# Reading a minibinder interface on an AP complex sigma subunit

Target, the AP complex subunit sigma of Batrachochytrium dendrobatidis: MIEYFIVFSKYGKMRLKRLFKTVSSGKKSQIMNDTMAQILKRTNAMSNILDFRGSRLIYKRYASLYFCASIEENDNELITLELIQRYVQLLDAYFGNVCELDIIYGIVEAYIILDELLIAGEMAEPNLRGLLKSITKCETIEQDLAIMENLIGHSVF

Starting minibinder, 93 residues: NEFAKKYGKKSKEKYIQQIVLFIELQMGEDEDFDLEDVDEDDFENLLILLSFAQKIYGVSPEEALEMAAKINPKLKKKVKKLLKKVKKVLKKQ

The two are predicted to dock like this:
């Protein structure tokens, strides 16, 4: 189970936080900022997997952005890494060469794409079109869904 | 600019809902919300969202936060505290 997911810049700026595990409010920012600091110390030669405070951190850098999932120690690291790579591919396809400001200005879309990937194996969101429609009110909903279907690798009707 | 074309097609109300979501998900859910507990990166991101609302919709940062609190009344305490911090930053500019 993913405990939290963060997106941050190589310059140490937290851009997206998604917390799935309940923690006290006083510790959640500290935990996520400490995770960012741990990852930013690492070199390109180091593994994209590390143990930190009883959890396992899986991360990847894409351009100026870092993507990190915290998982329970017994969870599958390789599946998590593939999920991160898939998330970046979807962001890149949706935003076009995704950058930091796309994450900030498009935070709702970034959350939707992330949440759909996190639950795709248990229950692909059967109403992805409805969700996107309610958020964007976009006449290109079929185009957006087709892009996501190609990147997710299954139909999301 | 490119971001205005890309993100400015949302209605004002939809954009304020995005600010509500950001506050709920990234700035904490705790009723004991304190200005000292506000993460500086989260506040910076909030200022970016508020600045865009002002530029595109003519809505002041204060008005946008008040609209967010109307959409989700559970945010009233957070909005009150965030307004104080926003006013401090605007005075320095």
């Amino acid at each position: 189970m993913i405990e939290y997911f963060i997106v941050f810049s190589k310059y140490g700026k937290m851009r997206l936080k998604r917390l799935f595990k309940t923690v006290s409010s006083g510790k959640k920012s500290q935990i996520m900022n400490d995770t960012m600091a741990q990852i930013l110390k690492r070199t390109n030669a180091m593994s994209n997997i590390l143990d930190f405070r009883g959890s396992r951190l899986i991360y990847k850098r894409y351009a100026s952005l870092y993507f990190c999932a915290s998982i329970e120690e017994n969870d599958n690291e390789l599946i998590t890494l593939e999920l991160i790579q898939r998330y970046v591919q979807l962001l890149d396809a949706y935003f076009g060469n995704v950058c930091e400001l796309d994450i900030i200005y498009g935070i709702v879309e970034a959350y939707i794409i992330l949440d759909e990937l996190l639950i795709a194996g248990e229950m692909a969101e059967p109403n992805l079109r409805g969700l996107l429609k309610s958020i964007t009110k976009c006449e290109t909903i079929e185009q957006d869904l087709a892009i996501m279907e190609n990147l997710i690798g299954h139909s999301v009707f | 600019n490119e971001f205005a074309k890309k993100y400015g097609k949302k209605s004002k109300e939809k954009y304020i809902q995005q600010i509500v979501l950001f506050i709920e998900l990234q700035m904490g859910e705790d009723e004991d919300f304190d200005l000292e507990d506000v993460d500086e990166d989260d506040f910076e991101n909030l200022l970016i969202l508020l600045s865009f609302a002002q530029k595109i919709y003519g809505v002041s940062p204060e008005e946008a936060l008040e609209m967010a609190a109307k959409i989700n009344p559970k945010l009233k305490k957070k909005v009150k505290k965030l307004l104080k911090k926003v006013k401090k930053v605007l005075k320095k500019q």

The site includes a helical target surface around D102, I104, Y105, V108 and Y111, and a neighboring stretch from K13 to K17. The binder approaches with three helices and their loops. All structures and outcomes here are computed, and no effect on binding has been checked by experiment. Each step applies swaps to the running best, and swaps always name binder residues.

## Step 1

In helix 1, K6 forms a salt bridge with target D102 and hydrogen-bonds to target F95's backbone, while loop residue K10 pairs with target E109. What does K6->Q/K10->H do?

It underperforms badly in silico and is dropped. The model cannot place the variant reliably, plausibly because neither replacement offers a dependable positive charge to those acids.

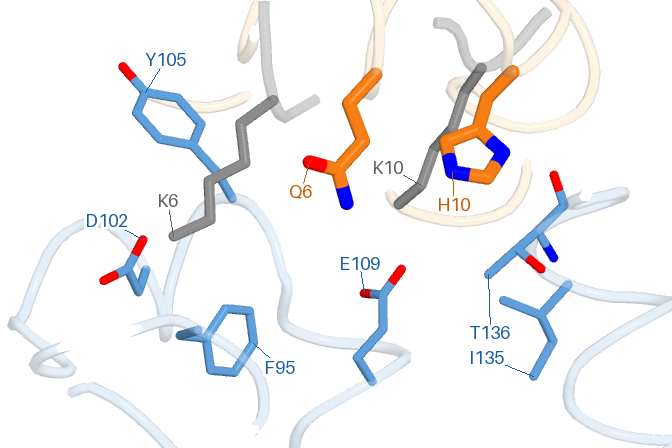
K6->Q/K10->H laid onto the earlier pose near target D102 and E109, with old side chains gray, new ones orange and target residues blue. Each close-up shows one of several predicted models, with close polar atoms joined by dashes; the text counts only contacts that most of the models share.

## Step 2

Neither K14 in helix 2 nor loop residue V38 has a lasting target contact. How does K14->L/V38->D fare?

It outperforms in silico and becomes the running best. The pose shifts and L14 grazes target S134 and I135, while D38 finds no stable partner. Such sparse contacts do not explain the gain.

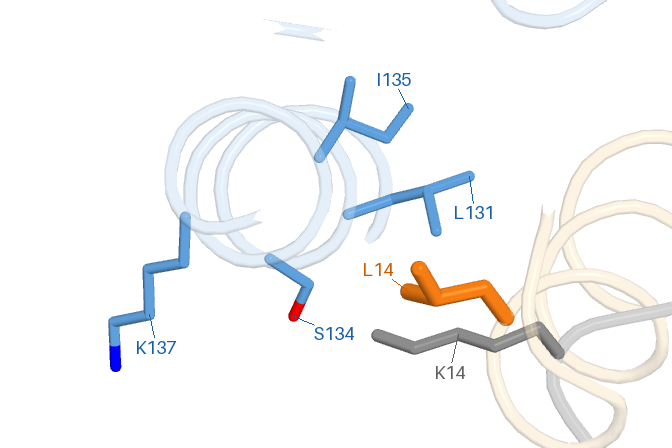
K14->L beside target S134 and I135.

## Step 3

L14 lightly brushes target S134 and I135, and D42 in helix 3 pairs with target K17. What follows from L14->E/D42->F?

The pair is expected to reduce affinity sharply and is discarded. In a shifted pose, E14 reaches target F157, F42 has no steady partner, and helix 2 loses contacts with target L16 and Y111. Removing the salt bridge probably contributes.

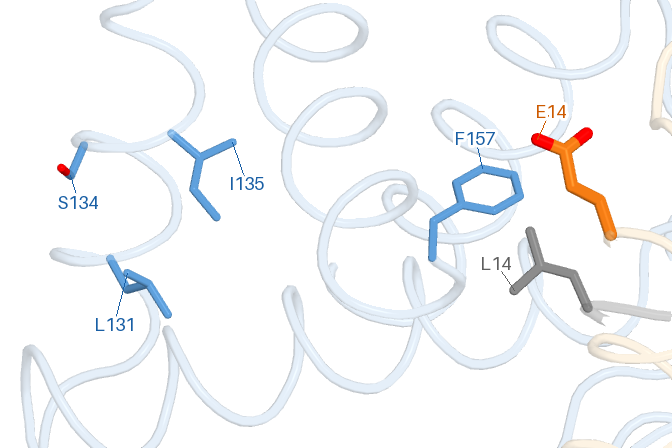
L14->E with target S134, I135 and F157.

## Step 4

K6 holds target F95 and D102. Q18 in helix 2 lies against target I107 and V108, hydrogen-bonding to the nearby backbone, while L50 in helix 3 has no steady contact. Does K6->R/Q18->A/L50->M help or hurt?

It is expected to hurt, so the running best stands. R6 keeps the salt bridge and M50 stays uninvolved, but A18 only skims target V108. Losing glutamine's reach and hydrogen bonds is the likeliest cost.

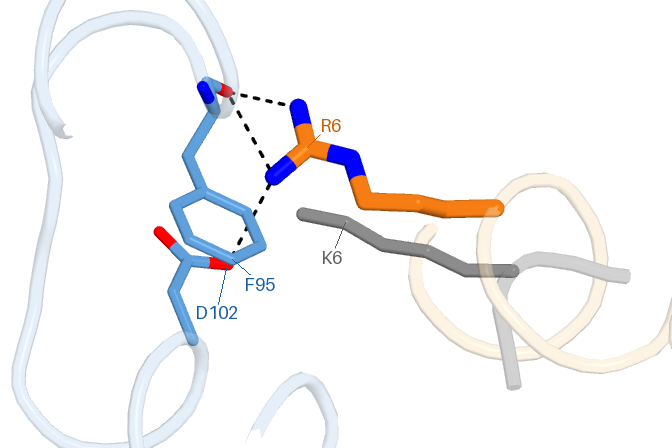
K6->R beside target F95 and D102.

## Step 5

Loop residue D39 pairs with target K17 and hydrogen-bonds to target N33. N45 in helix 3 bonds to target R15 and the M14 backbone. What is the effect of D39->Y/N45->S?

It is expected to enhance affinity, and both swaps are kept. As the pose shifts, Y39 rests against target S29, and S45 retains the R15 bond while meeting target I104. Binder Q26 gains a backbone hydrogen bond to target K17. The resettled fit may outweigh the lost salt bridge.

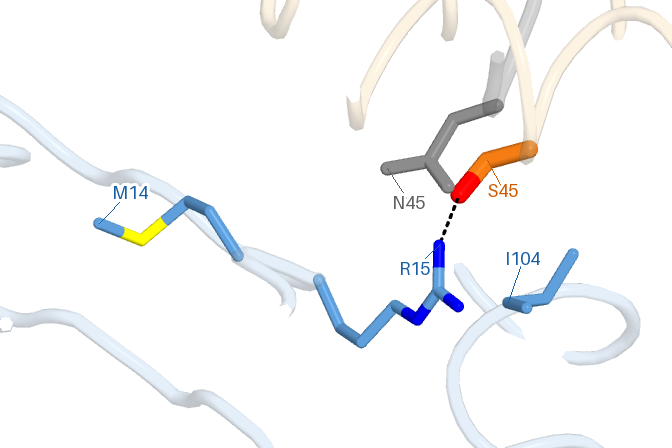
N45->S among target M14, R15 and I104.

## Step 6

Loop residue K9 grazes target T140. Y15 in helix 2 just reaches target Y105, and F52 in helix 3 lies against that same ring. Where does K9->Y/Y15->F/F52->G lead?

It outperforms by a wide margin in silico and becomes the running best. Y9 hydrogen-bonds to target E109 and leans on target K137. F15 now sits against Y105, G52 hardly meets it, and binder I48 gains a backbone hydrogen bond to it. Trading one flanking ring for another may seat Y105 better, though no swap can be credited alone.

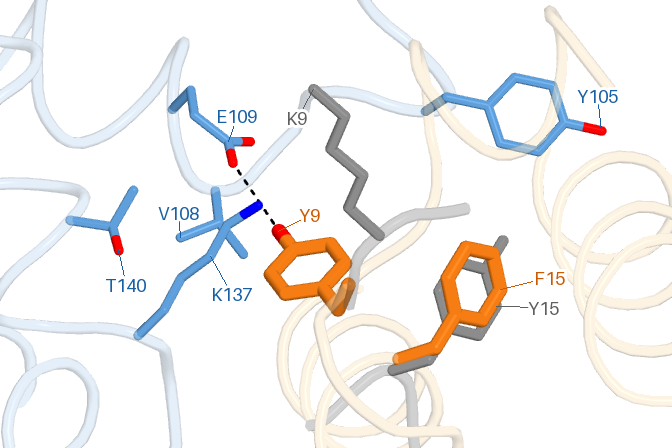
K9->Y/Y15->F with target Y105, E109 and K137.

## Step 7

Y7 in helix 1 contacts target L101 and Y105 and hydrogen-bonds to target D102. I48 in helix 3 covers target I104 and Y105. How does Y7->F/I48->V compare?

It is expected to hurt greatly and is set aside. V48 keeps the same partners, whereas F7 stays near Y105 but cannot bond to D102. The missing hydroxyl is the clearest suspect, though valine's smaller bulk may also matter.

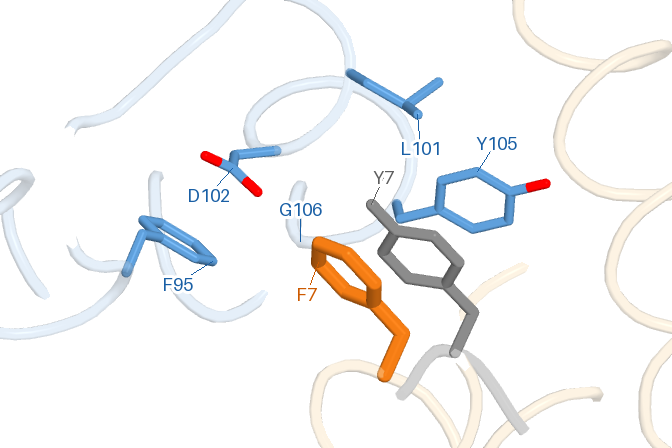
Y7->F near target L101, D102 and Y105.

## Step 8

K6 pairs with target D102, while D38 now touches target Q30 and bonds through its backbone to target N33. What comes of K6->R/D38->N?

The variant performs about equally in silico and is not adopted. R6 preserves the salt bridge and bonds to the backbone of target F95 and G96. N38 moves to target S29, and binder Q26 loses its bond to target Y111. Arginine appears tolerable, which points away from it as the problem in step 4.

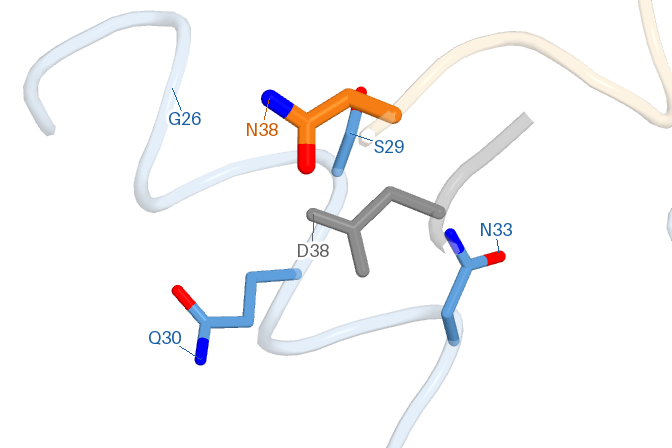
D38->N near target S29, Q30 and N33.

## Step 9

L25 in helix 2 nestles against target Y111 and L128. Loop residue E29 pairs with target K28 but sits near the like-charged target E125. What does L25->F/E29->F change?

Predicted affinity is essentially unchanged, and the running best stays. F25 keeps only Y111, while F29 spreads across target K17, L19, K28 and M32. New nonpolar contact and relief from repulsion may offset the lost salt bridge.

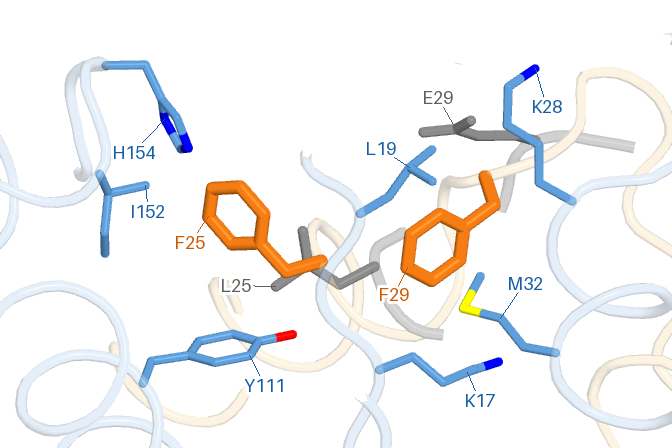
L25->F/E29->F with target K17, L19, K28, M32 and Y111.

## Step 10

F3 in helix 1 lies against target Y105, L14 skims target I135 and T136, and L25 contacts target Y111 and L128. How does F3->Y/L14->D/L25->Y turn out?

It underperforms heavily in silico and is rejected. Y3 has only a glancing hold on Y105, D14 has no partner, and Y25 exchanges L128 for target E125. Each swap adds polarity, which may suit these largely nonpolar surroundings poorly.

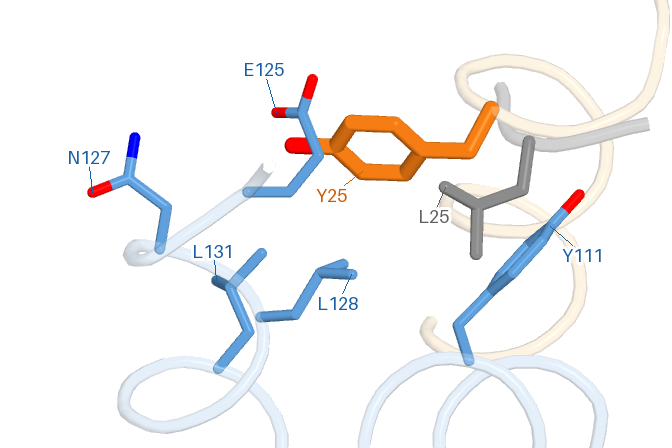
L25->Y near target Y111, E125 and L128.

## Step 11

K6 pairs with target D102, and F15 flanks target Y105. Q26 in helix 2 lies along target L16 and K17, hydrogen-bonding to the K17 backbone and target Y111. What happens with K6->F/F15->V/Q26->T?

A steep drop in affinity is predicted, and the swaps are dropped. No trustworthy pose emerges. Removing a charge, a ring and a long polar side chain probably weakens several anchors at once.

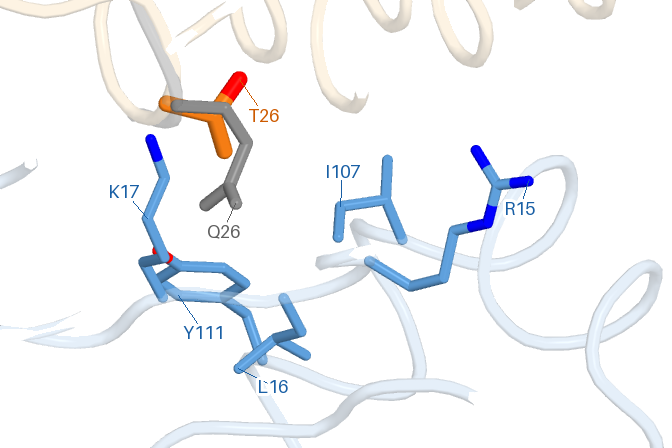
Q26->T laid onto the earlier pose near target L16, K17 and Y111.

## Step 12

F15 rests on target Y105, while S45 bonds to target R15 and touches target I104. What should F15->S/S45->Q do?

It is expected to hurt substantially and is not kept. S15 leaves Y105, and Q45 bonds to the I104 backbone instead of R15. Binder E44 loses its salt bridge to R15, and binder L49 leaves I104. The missing ring and a crowded helix 3 are both plausible causes.

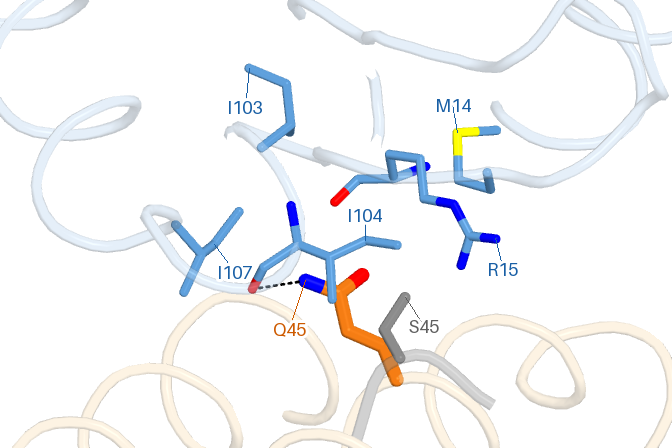
S45->Q among target M14, R15 and I104.

## Step 13

Y9 engages target E109 and K137, loop residue D30 brushes target S25, G26 and K28, and G52 lightly meets target Y105. How does Y9->D/D30->L/G52->W perform?

It falls far behind the running best in silico and is discarded. D9 and L30 lack steady partners, W52 reaches target L101, and the shifted pose costs helix 2 several contacts. Aspartate may be repelled by E109, and tryptophan may displace the binder.

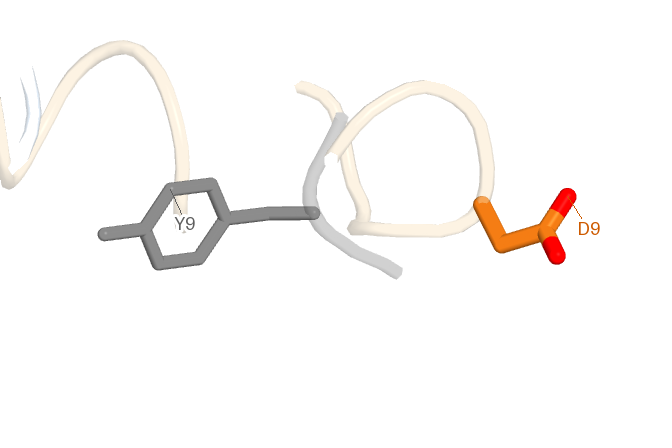
Y9->D, with the old binder laid onto the new pose and no target residue near enough to draw.

## Step 14

F3 contacts target Y105, L14 grazes target I135 and T136, and E29 pairs with target K28. What results from F3->Y/L14->M/E29->L?

The combination is expected to reduce affinity and is left behind. Y3 stays against Y105, but M14 and L29 have no lasting contacts. Unlike phenylalanine in step 9, leucine seems to surrender the salt bridge for nothing in return.

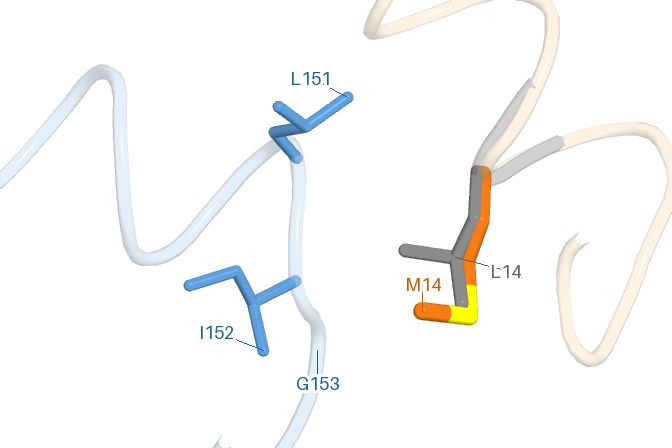
L14->M, with the old binder laid onto the new pose, near target L151, I152 and G153.

## Step 15

K6 pairs with target D102, and L49 in helix 3 fits against target I104 and Y105. What is the verdict on K6->Q/L49->F?

It underperforms severely in silico and is dropped, with no dependable placement on the target. The same happens whenever a step removes the charge at position 6, always alongside other swaps. Here the larger F49 could also crowd the interface.

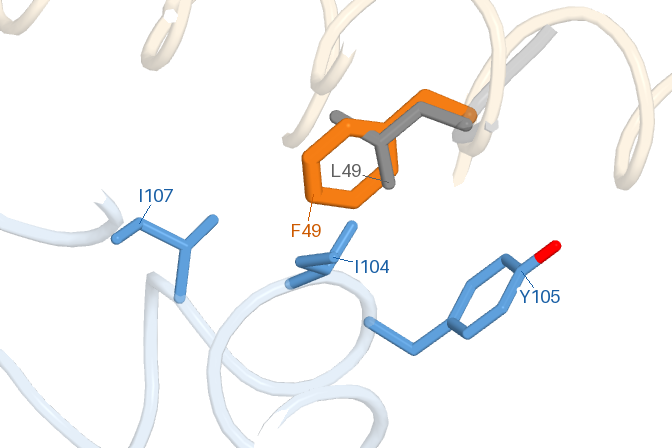
L49->F laid onto the earlier pose near target I104, Y105 and I107.

## What this target wants

The overall best comes from step 6 and carries K9->Y/K14->L/Y15->F/V38->D/D39->Y/N45->S/F52->G. It far outperforms the start in silico, with a confidently modeled interface.

Its sequence: NEFAKKYGYKSKELFIQQIVLFIELQMGEDEDFDLEDDYEDDFESLLILLSGAQKIYGVSPEEALEMAAKINPKLKKKVKKLLKKVKKVLKKQ

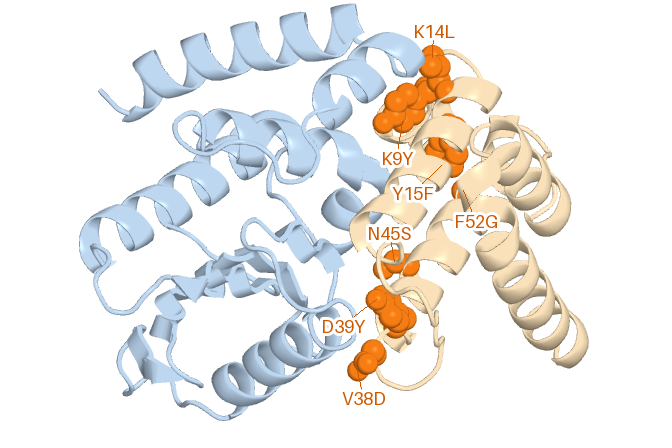
The whole final complex, with the target pale blue, the binder pale orange and side chains that differ from the start as orange spheres.

The predictions favor surrounding target Y105 with binder F3, Y7, F15, I48 and L49, with glycine at nearby position 52. They also favor polar partners for the target's acids: lysine or arginine at 6 and the Y7 hydroxyl for D102, and Y9 for E109.

Along helix 2, the preferred design sets Q18 against target I107 and V108, nonpolar L21, F22 and L25 along the surface from target I107 to L131, and Q26 between target K17 and Y111. In helix 3, acidic D41, D42 and E44 meet target K13, R15 and K17, with a small polar residue at 45.

Because swaps come in groups, the cautions are inferences. The predictions argue against neutralizing position 6 or 42, removing the hydroxyl at 7, shrinking 15, 18 or 26, placing acids at 9 or 14, and adding bulk at 45, 49 or 52.